# Residue swaps in a minibinder against Bacteroidales shikimate kinase

The target was shikimate kinase from Bacteroidales.

Target sequence: MKIFLVGYMLCGKSTIGRKLAKKLGYDFSDTDKMIENKYHLSVEKIFEQYGEQTFRILEKEILKEIKSLDNIVIATGGGLPCFGNNMNALKQMGRTIYLKMSPKSIIARHKISKRPRPLLKGKDDEQLLDFVTKSLEEREFFYQQADIIIRSESIDIAEIIAKI

Starting binder sequence: QLYKFLLKFLDEETLKSVKKVARTIKEKGVKSVDDFLYKLKKLDDYDYDFFIDDDDDFDEEAILEFFKELGKQ

Here is the predicted structure of the unmutated complex.
């Protein structure tokens, strides 16, 4: 079986995905890492040099490679479910889990992060909340199509396994 | 300051859970940031996962200070 984790940035897809994979005896992969390994460039460099449209094409190409995999948990990039017919492709290939986190929780995790996020840079608290809320609302249409929806502020792996 | 910010932005359910962890950390004591992270991960408790992310560079010293301040309450 293939299991796909979808959700916004900072929602814990990789951390939860690795824990879930370990508990199931499955492999773990991340679509952004798969792209970086295949094309030998960081996601940031791909956007910078080739633009977003190219990156979305590369995401679609990675989905073709995922078809041949089995017994795996895959953390998807935050935008991957939101473009093309990708969300439907994920649901046809396996089980989809939305790791749902509130805008306030996402901002709290951003504030404890040292990792730069250009889209959030230079915004005060009110601007951050407004930006994240609107951005998440746009993506929610796609994430809510997942087979399972889980609150990711406090994850119980046994609960996830019971619902798969 | 991060302490005031986190109190403002954490929801009540998360804050309740984090307060329980803060009391446990206070009782056990911590010798360093590394000791704090080790003890946090050893709790095997869903309440601390909010402050752990394997793919992010979280400010571990700031997180420790948050838990220390919260534990005084």
């Amino acid at each position: 079986m293939k299991i796909f984790l979808v959700g916004y940035m900072l929602c814990g897809k990789s951390t939860i995905g690795r824990k879930l994979a370990k508990k199931l005896g499955y492999d773990f992969s991340d679509t952004d890492k798969m792209i970086e390994n295949k094309y030998h460039l960081s996601v940031e460099k791909i956007f910078e040099q080739y633009g977003e449209q190219t990156f979305r094409i590369l995401e679609k190409e990675i989905l073709k490679e995922i078809k041949s995999l089995d017994n795996i948990v895959i953390a998807t990039g935050g935008g991957l479910p939101c473009f093309g017919n990708n969300m439907n492709a994920l649901k046809q290939m396996g089980r989809t889990i939305y790791l749902k986190m509130s805008p306030k929780s996402i901002i709290a995790r951003h504030k404890i992060s040292k990792r730069p996020r250009p889209l959030l840079k230079g915004k005060d608290d009110e601007q951050l909340l407004d930006f994240v809320t609107k951005s998440l609302e746009e993506r929610e249409f796609f994430y809510q199509q997942a087979d399972i929806i889980i609150r990711s502020e406090s994850i119980d792996i046994a609960e996830i396994i019971a619902k798969i | 300051q991060l302490y005031k910010f986190l109190l403002k932005f954490l929801d009540e359910e998360t804050l309740k859970s984090v307060k329980k962890v803060a009391r446990t950390i206070k009782e056990k004591g911590v010798k360093s940031v590394d000791d704090f992270l080790y003890k946090l991960k050893k709790l095997d408790d869903y309440d601390y996962d909010f402050f752990i992310d394997d793919d992010d560079d979280f400010d571990e010293e700031a997180i420790l200070e948050f838990f220390k301040e919260l534990g005084k309450q």

All structures and binding effects described here were computed, not measured.

## 1. Mutant F5E/D11P/E13D

Together, F5E, D11P and E13D were predicted to improve binding over the starting template. In binder helix 1, Phe5 had rested against target Ile107, Lys111 and Asp125, whereas Glu5 formed a salt bridge with Lys111. Pro11 gave up a bridge to target Arg151 but removed a negative charge beside target Glu153, and Asp13 preserved its position's bridge to Arg151. Better charge matching may explain the gain, although no swap was isolated. This mutant became the template.

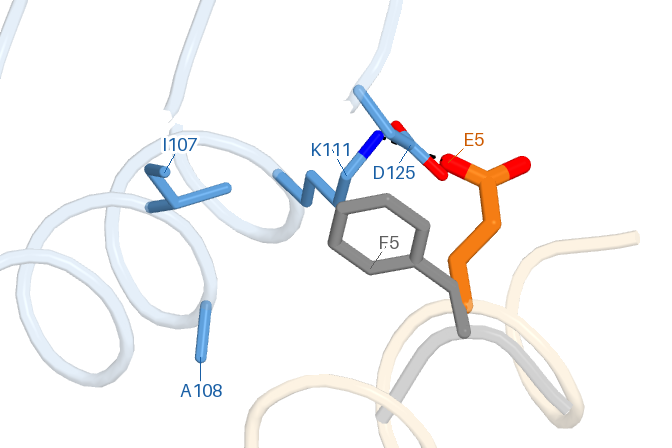
F5E, with the old side chain in gray, the new one in orange, and target Ile107, Ala108, Lys111 and Asp125 in blue. The close-ups each come from a single predicted structure, whose polar contacts are dashed; the text counts only contacts that most of the models share.

## 2. Mutant L2P/D59E

Bearing L2P and D59E, the binder was predicted to bind far less strongly than the template. Leu2 had lain against target Lys111 and Ile112, and Asp59 had made a main-chain hydrogen bond with Ile112. The mutant could not be placed reliably, so its contacts offered no explanation, though proline may have disturbed helix 1.

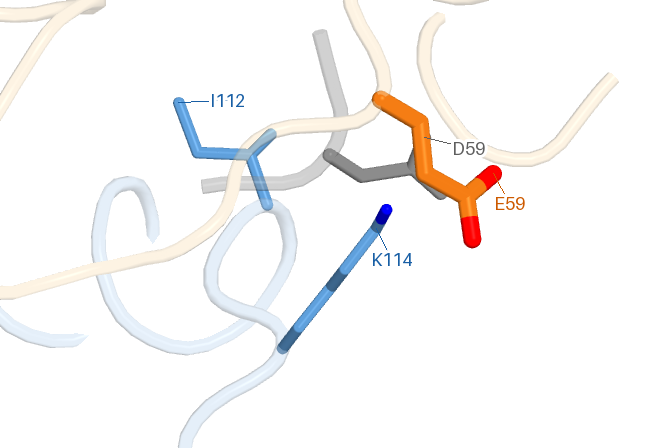
D59E near target Ile112 and Lys114.

## 3. Mutant K8P/D53G/D57E

The K8P/D53G/D57E variant engaged the target less strongly in the model than the template did. Pro8 forfeited the salt bridge to target Asp125, and Gly53, in the binder's long loop, forfeited that to target Arg109. Glu57 retained the backbone hydrogen bond to target Lys114. The missing ion pairs, or a proline within helix 1, were plausible causes.

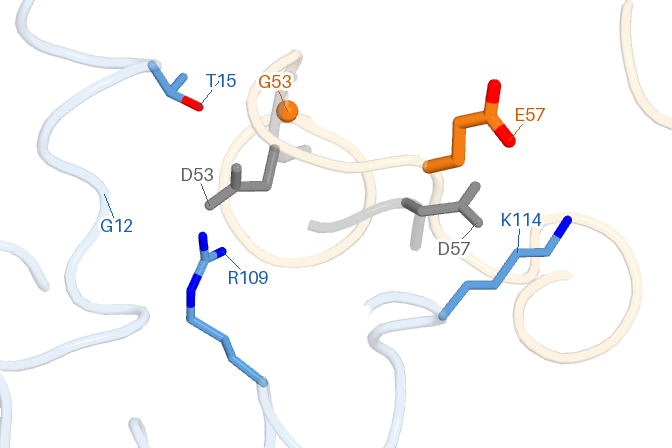
D57E and D53G with target Gly12, Thr15, Arg109 and Lys114.

## 4. Mutant E5A/I52T

Against the template, E5A with I52T roughly tied on predicted binding. Ala5 still touched target Lys111 without a salt bridge, and loop residue 52 only grazed target Thr15 and Arg109 in either form. The Glu5 bridge therefore appeared dispensable. Neither swap was kept.

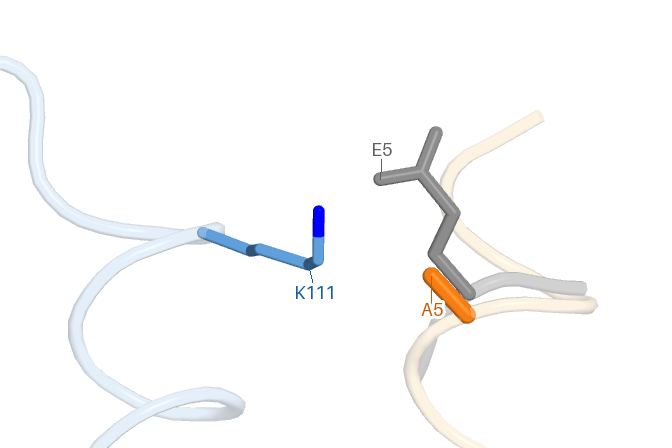
E5A beside target Lys111.

## 5. Mutant E5P/Y46A

E5P with Y46A, versus the template, was computed to be about equivalent. Pro5 stayed against target Lys111, again without the bridge. In the loop, Tyr46 had contacted target Ile155, and Ala46 contacted both Ser154 and Ile155, suggesting that the ring was unnecessary in this background. The template was unchanged.

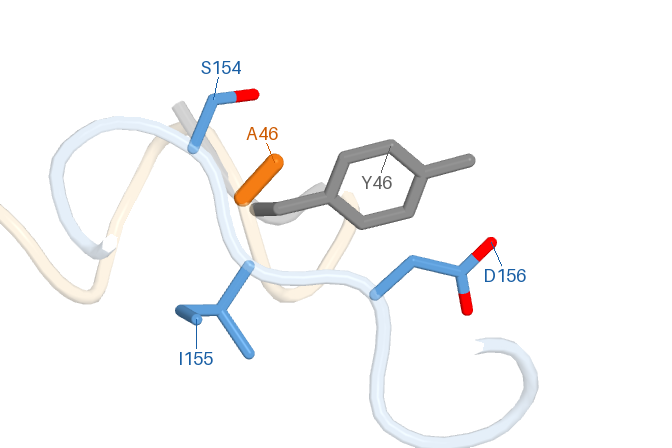
Y46A with target Ser154, Ile155 and Asp156.

## 6. Mutant L10I/D47E

The next swaps were L10I and D47E. Relative to the template, predicted affinity was raised. Residue 10, just after helix 1, remained at the fringe of target Ala108. Glu47 lost the hydrogen bond that Asp47 had made to target Ser154, and binder Leu2 drew away from target Lys111 and Ile112. These contacts did not explain the gain. Both swaps were carried forward.

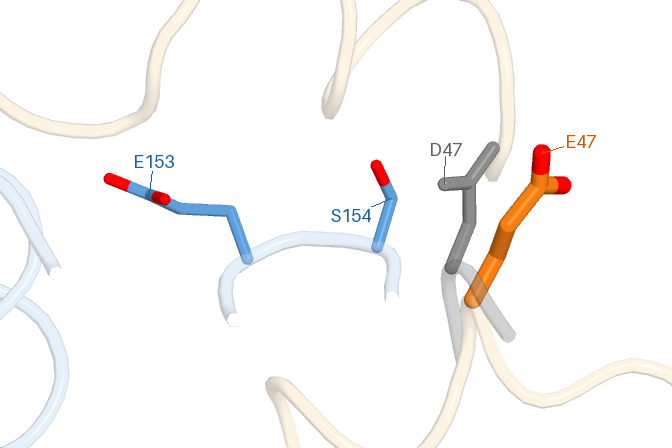
D47E near target Glu153 and Ser154.

## 7. Mutant T14V/D57E/E60K

T14V, D57E and E60K were computed to improve binding over the template by a large margin. Val14 in helix 2 only skimmed target Arg151 and Glu153, Glu57 kept the backbone bond to target Lys114, and residue 60 in helix 4 had no persistent target contact before or after.

Elsewhere, binder Tyr46, Glu47 and Asp53 gained hydrogen bonds to target Asp156, Ser154 and Thr15, respectively. Binder Asp55 escaped the like charge of target Asp30, while binder Asp54 released target Thr15 and Arg18. The benefit may thus have come indirectly, through a reseated loop. This mutant became the template.

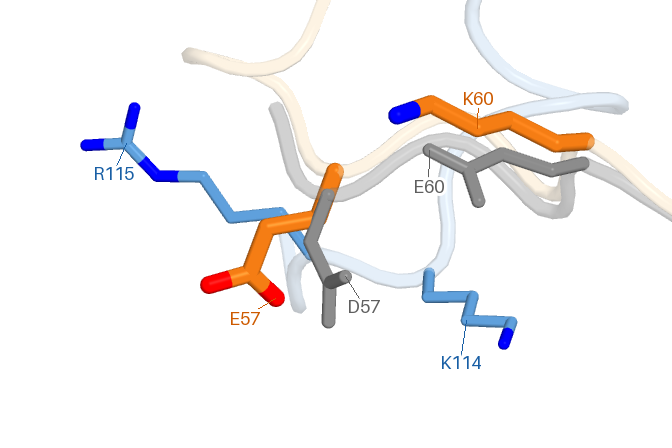
D57E and E60K, shown with target Lys114 and Arg115.

## 8. Mutant K8P/D53G

Bearing K8P and D53G, the binder was expected to bind far less strongly than the template. Pro8 again lost the bridge to target Asp125, and Gly53 lost both the bridge to target Arg109 and the hydrogen bond to target Thr15. The pair was unfavorable without any change at position 57, which suggested that it also caused the decline in mutant 3. Its two swaps were never separated.

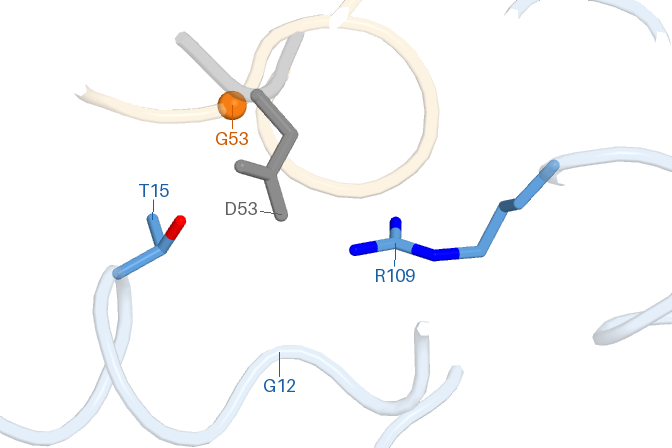
D53G with target Gly12, Thr15 and Arg109.

## 9. Mutant P11D/E47A/D49A

As modelled, the P11D/E47A/D49A variant engaged the target less strongly than the template did. Asp11 recovered the bridge to target Arg151 but again sat close to the like charge of target Glu153. Ala47 lost the hydrogen bond to target Ser154. Ala49 kept a backbone bond to target Arg109 but surrendered the contact with target Ile16 and the bridge to target Lys19. Any of these changes could have contributed.

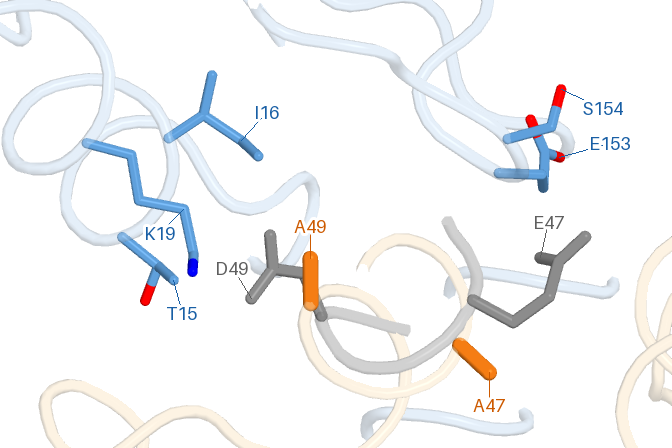
D49A and E47A with target Thr15, Ile16, Lys19, Glu153 and Ser154.

## 10. Mutant L6M/K8N/F58E

Against the template, L6M, K8N and F58E lost heavily on predicted binding. Met6 preserved the contacts with target Ala108 and Ile112 and added Lys111, but Asn8 could not form the salt bridge to target Asp125. Phe58 had nestled against target Arg109, Ile112 and Ser113, whereas Glu58 made only glancing contact. A carboxylate was probably a poor substitute for that ring, even near basic residues.

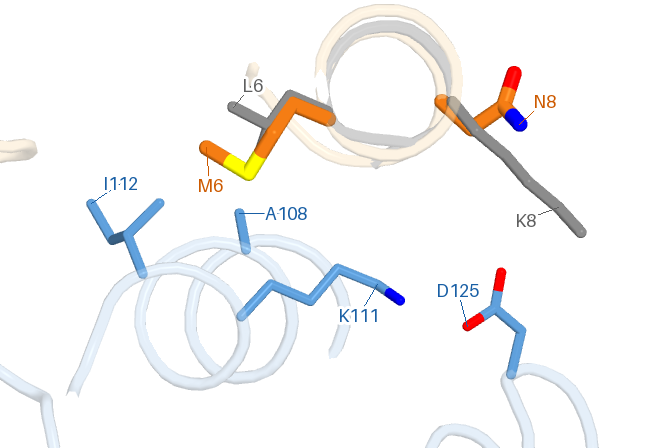
L6M and K8N with target Ala108, Lys111, Ile112 and Asp125.

## 11. Mutant Y46K/F50Q/F58K

Y46K/F50Q/F58K, versus the template, was predicted to be far weaker. Tyr46 had hydrogen-bonded to target Asp156, Phe50 had covered target Met101, Ser105, Arg109 and Glu153, and Phe58 had also leaned on Arg109. No dependable binding mode emerged. Losing these aromatic loop side chains while adding positive charge near a basic surface may have been responsible.

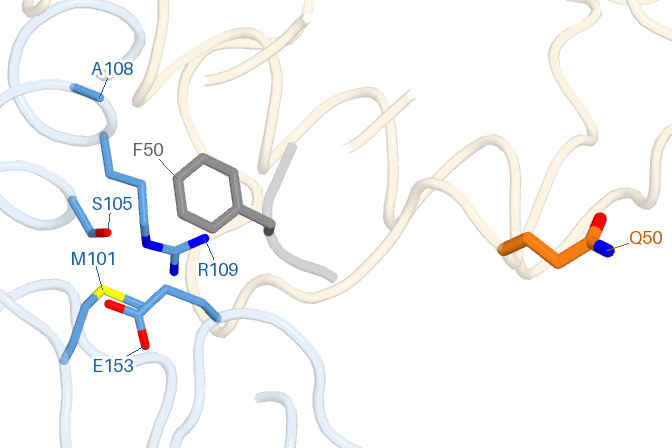
F50Q, overlaid on the template's pose, with target Met101, Ser105, Ala108, Arg109 and Glu153.

## 12. Mutant E5Q/E57A/D59M

This mutant combined E5Q, E57A and D59M. Its computed affinity was greatly lowered relative to the template, and its position on the target was uncertain. Position 5 had earlier tolerated losing its charge, which pointed toward the loop swaps. Glu57 and Asp59 had bonded to target Lys114 and Ile112 through backbone atoms, which the new residues also possess. Their acidic side chains may instead have supported the loop's shape or its attraction to the target.

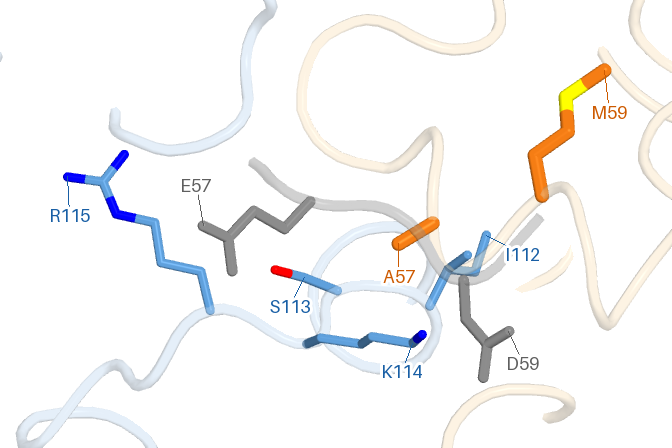
E57A and D59M, overlaid on the template's pose, with target Ile112, Ser113, Lys114 and Arg115.

## 13. Mutant P11G/E57M/F58K

P11G, E57M and F58K were expected to impair binding severely. In the template, Pro11 had been peripheral, while Glu57 and Phe58 had held the target around Ile112 to Lys114. The new complex was too uncertain to interpret. Every mutant lacking Phe58 fared much worse, consistent with an anchoring role, although each carried other swaps.

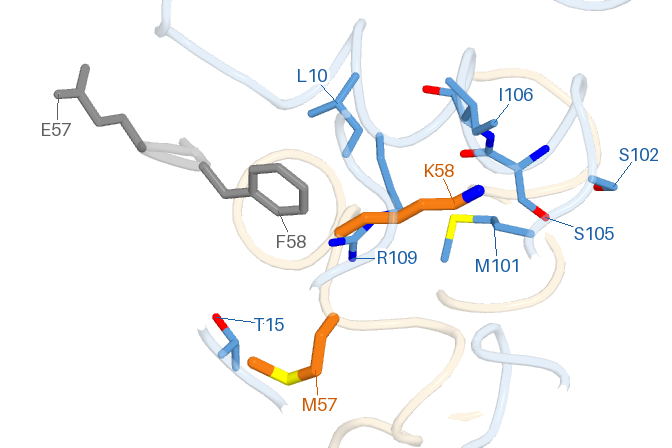
F58K and E57M, overlaid on the template's pose, with target residues including Leu10, Met101, Ser105 and Arg109.

## 14. Mutant F36L/D45E

Bearing F36L and D45E, the binder was modelled as binding much less strongly than the template. Residue 36 in helix 3 made no lasting target contact in either form. Glu45 gained a salt bridge to target Lys19, but neighboring Tyr46 and Glu47 lost their hydrogen bonds to target Asp156 and Ser154. A displaced loop or altered packing within the binder might have outweighed the new bridge.

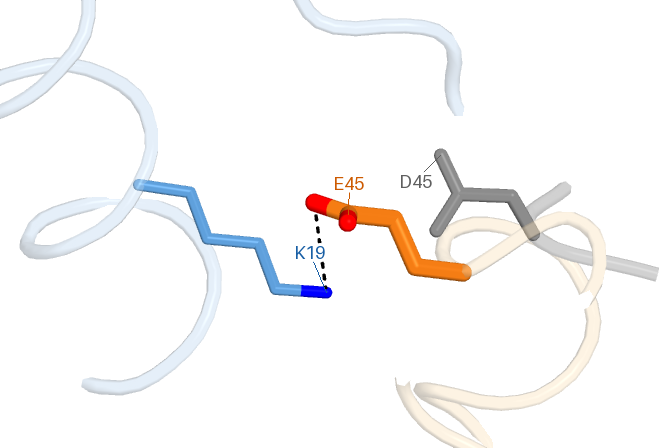
D45E beside target Lys19.

## 15. Mutant L2W/Y46N/D53H

The L2W/Y46N/D53H variant was predicted to engage the target far less strongly than the template did. Trp2 touched target Lys111 as Leu2 had, although binder Glu5 lost its hold there. Asn46 stayed against target Asp156 without the hydrogen bond. His53 lay against target Arg109 but lacked the salt bridge, and the bond to target Thr15 was gone. As with Gly53, removing this carboxylate was a plausible but unisolated cause.

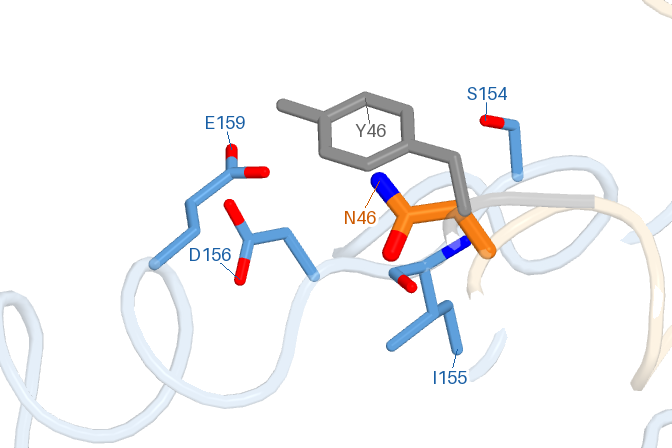
Y46N with target Ser154, Ile155, Asp156 and Glu159.

## 16. Mutant F50E/F51Y/D56H

Against the template, F50E, F51Y and D56H lost on computed binding by a wide margin. Phe51 had scarcely met the target, but Phe50 had packed broadly around target Ser105 and Arg109, and Asp56 had formed salt bridges with target Arg115 and Arg117. No trustworthy arrangement was found, so blame on the lost ring and charge remained an inference.

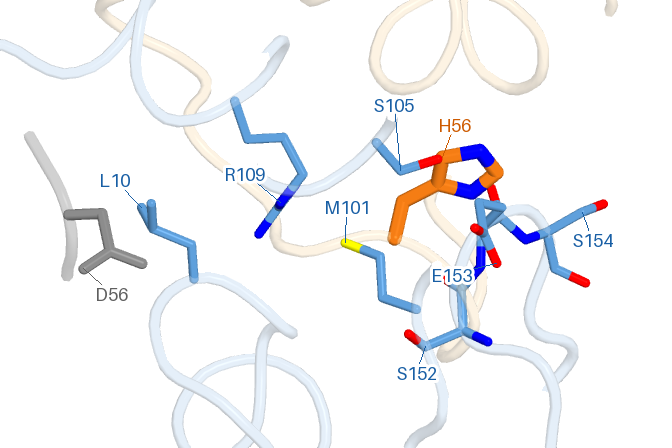
D56H, overlaid on the template's pose, with target residues including Leu10, Met101, Arg109 and Glu153.

## The best design and what the predictions favored

Mutant 7 was the best design overall, carrying F5E, L10I, D11P, E13D, T14V, D47E, D57E and E60K. It was predicted to bind far better than the starting binder, with a confidently modelled interface.

Final sequence: QLYKELLKFIPEDVLKSVKKVARTIKEKGVKSVDDFLYKLKKLDDYEYDFFIDDDDEFDKEAILEFFKELGKQ

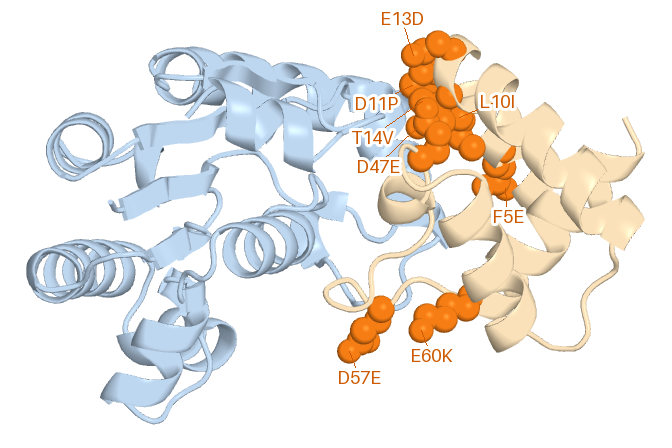
The final complex, with the target in pale blue, the binder in pale orange and side chains that differ from the start as orange spheres.

The predictions favored an acidic loop with aromatic anchors against this largely basic site, although all the evidence came from combined swaps. Binder Phe50 and Phe58 supplied the packing around target Arg109. Carboxylates at binder positions 49, 53, 55 and 56 paired with target Lys19, Arg109, Arg18 and Arg115/Arg117, respectively. Acidic residues 57 and 59 bonded to the target backbone, and positions 46 and 47 offered hydrogen bonds to target Asp156 and Ser154.

In and just beyond helix 1, the favored design placed hydrophobic Leu6 and Phe9 against the target helix around Ala108, Lys8 by target Asp125, a neutral residue 11 near target Glu153, and an acidic residue 13 by target Arg151. Position 5 was tolerant. The predictions disfavored combinations that replaced Phe50 or Phe58 with polar or charged residues, neutralized the loop's contacting acids, or put proline at position 2 or 8.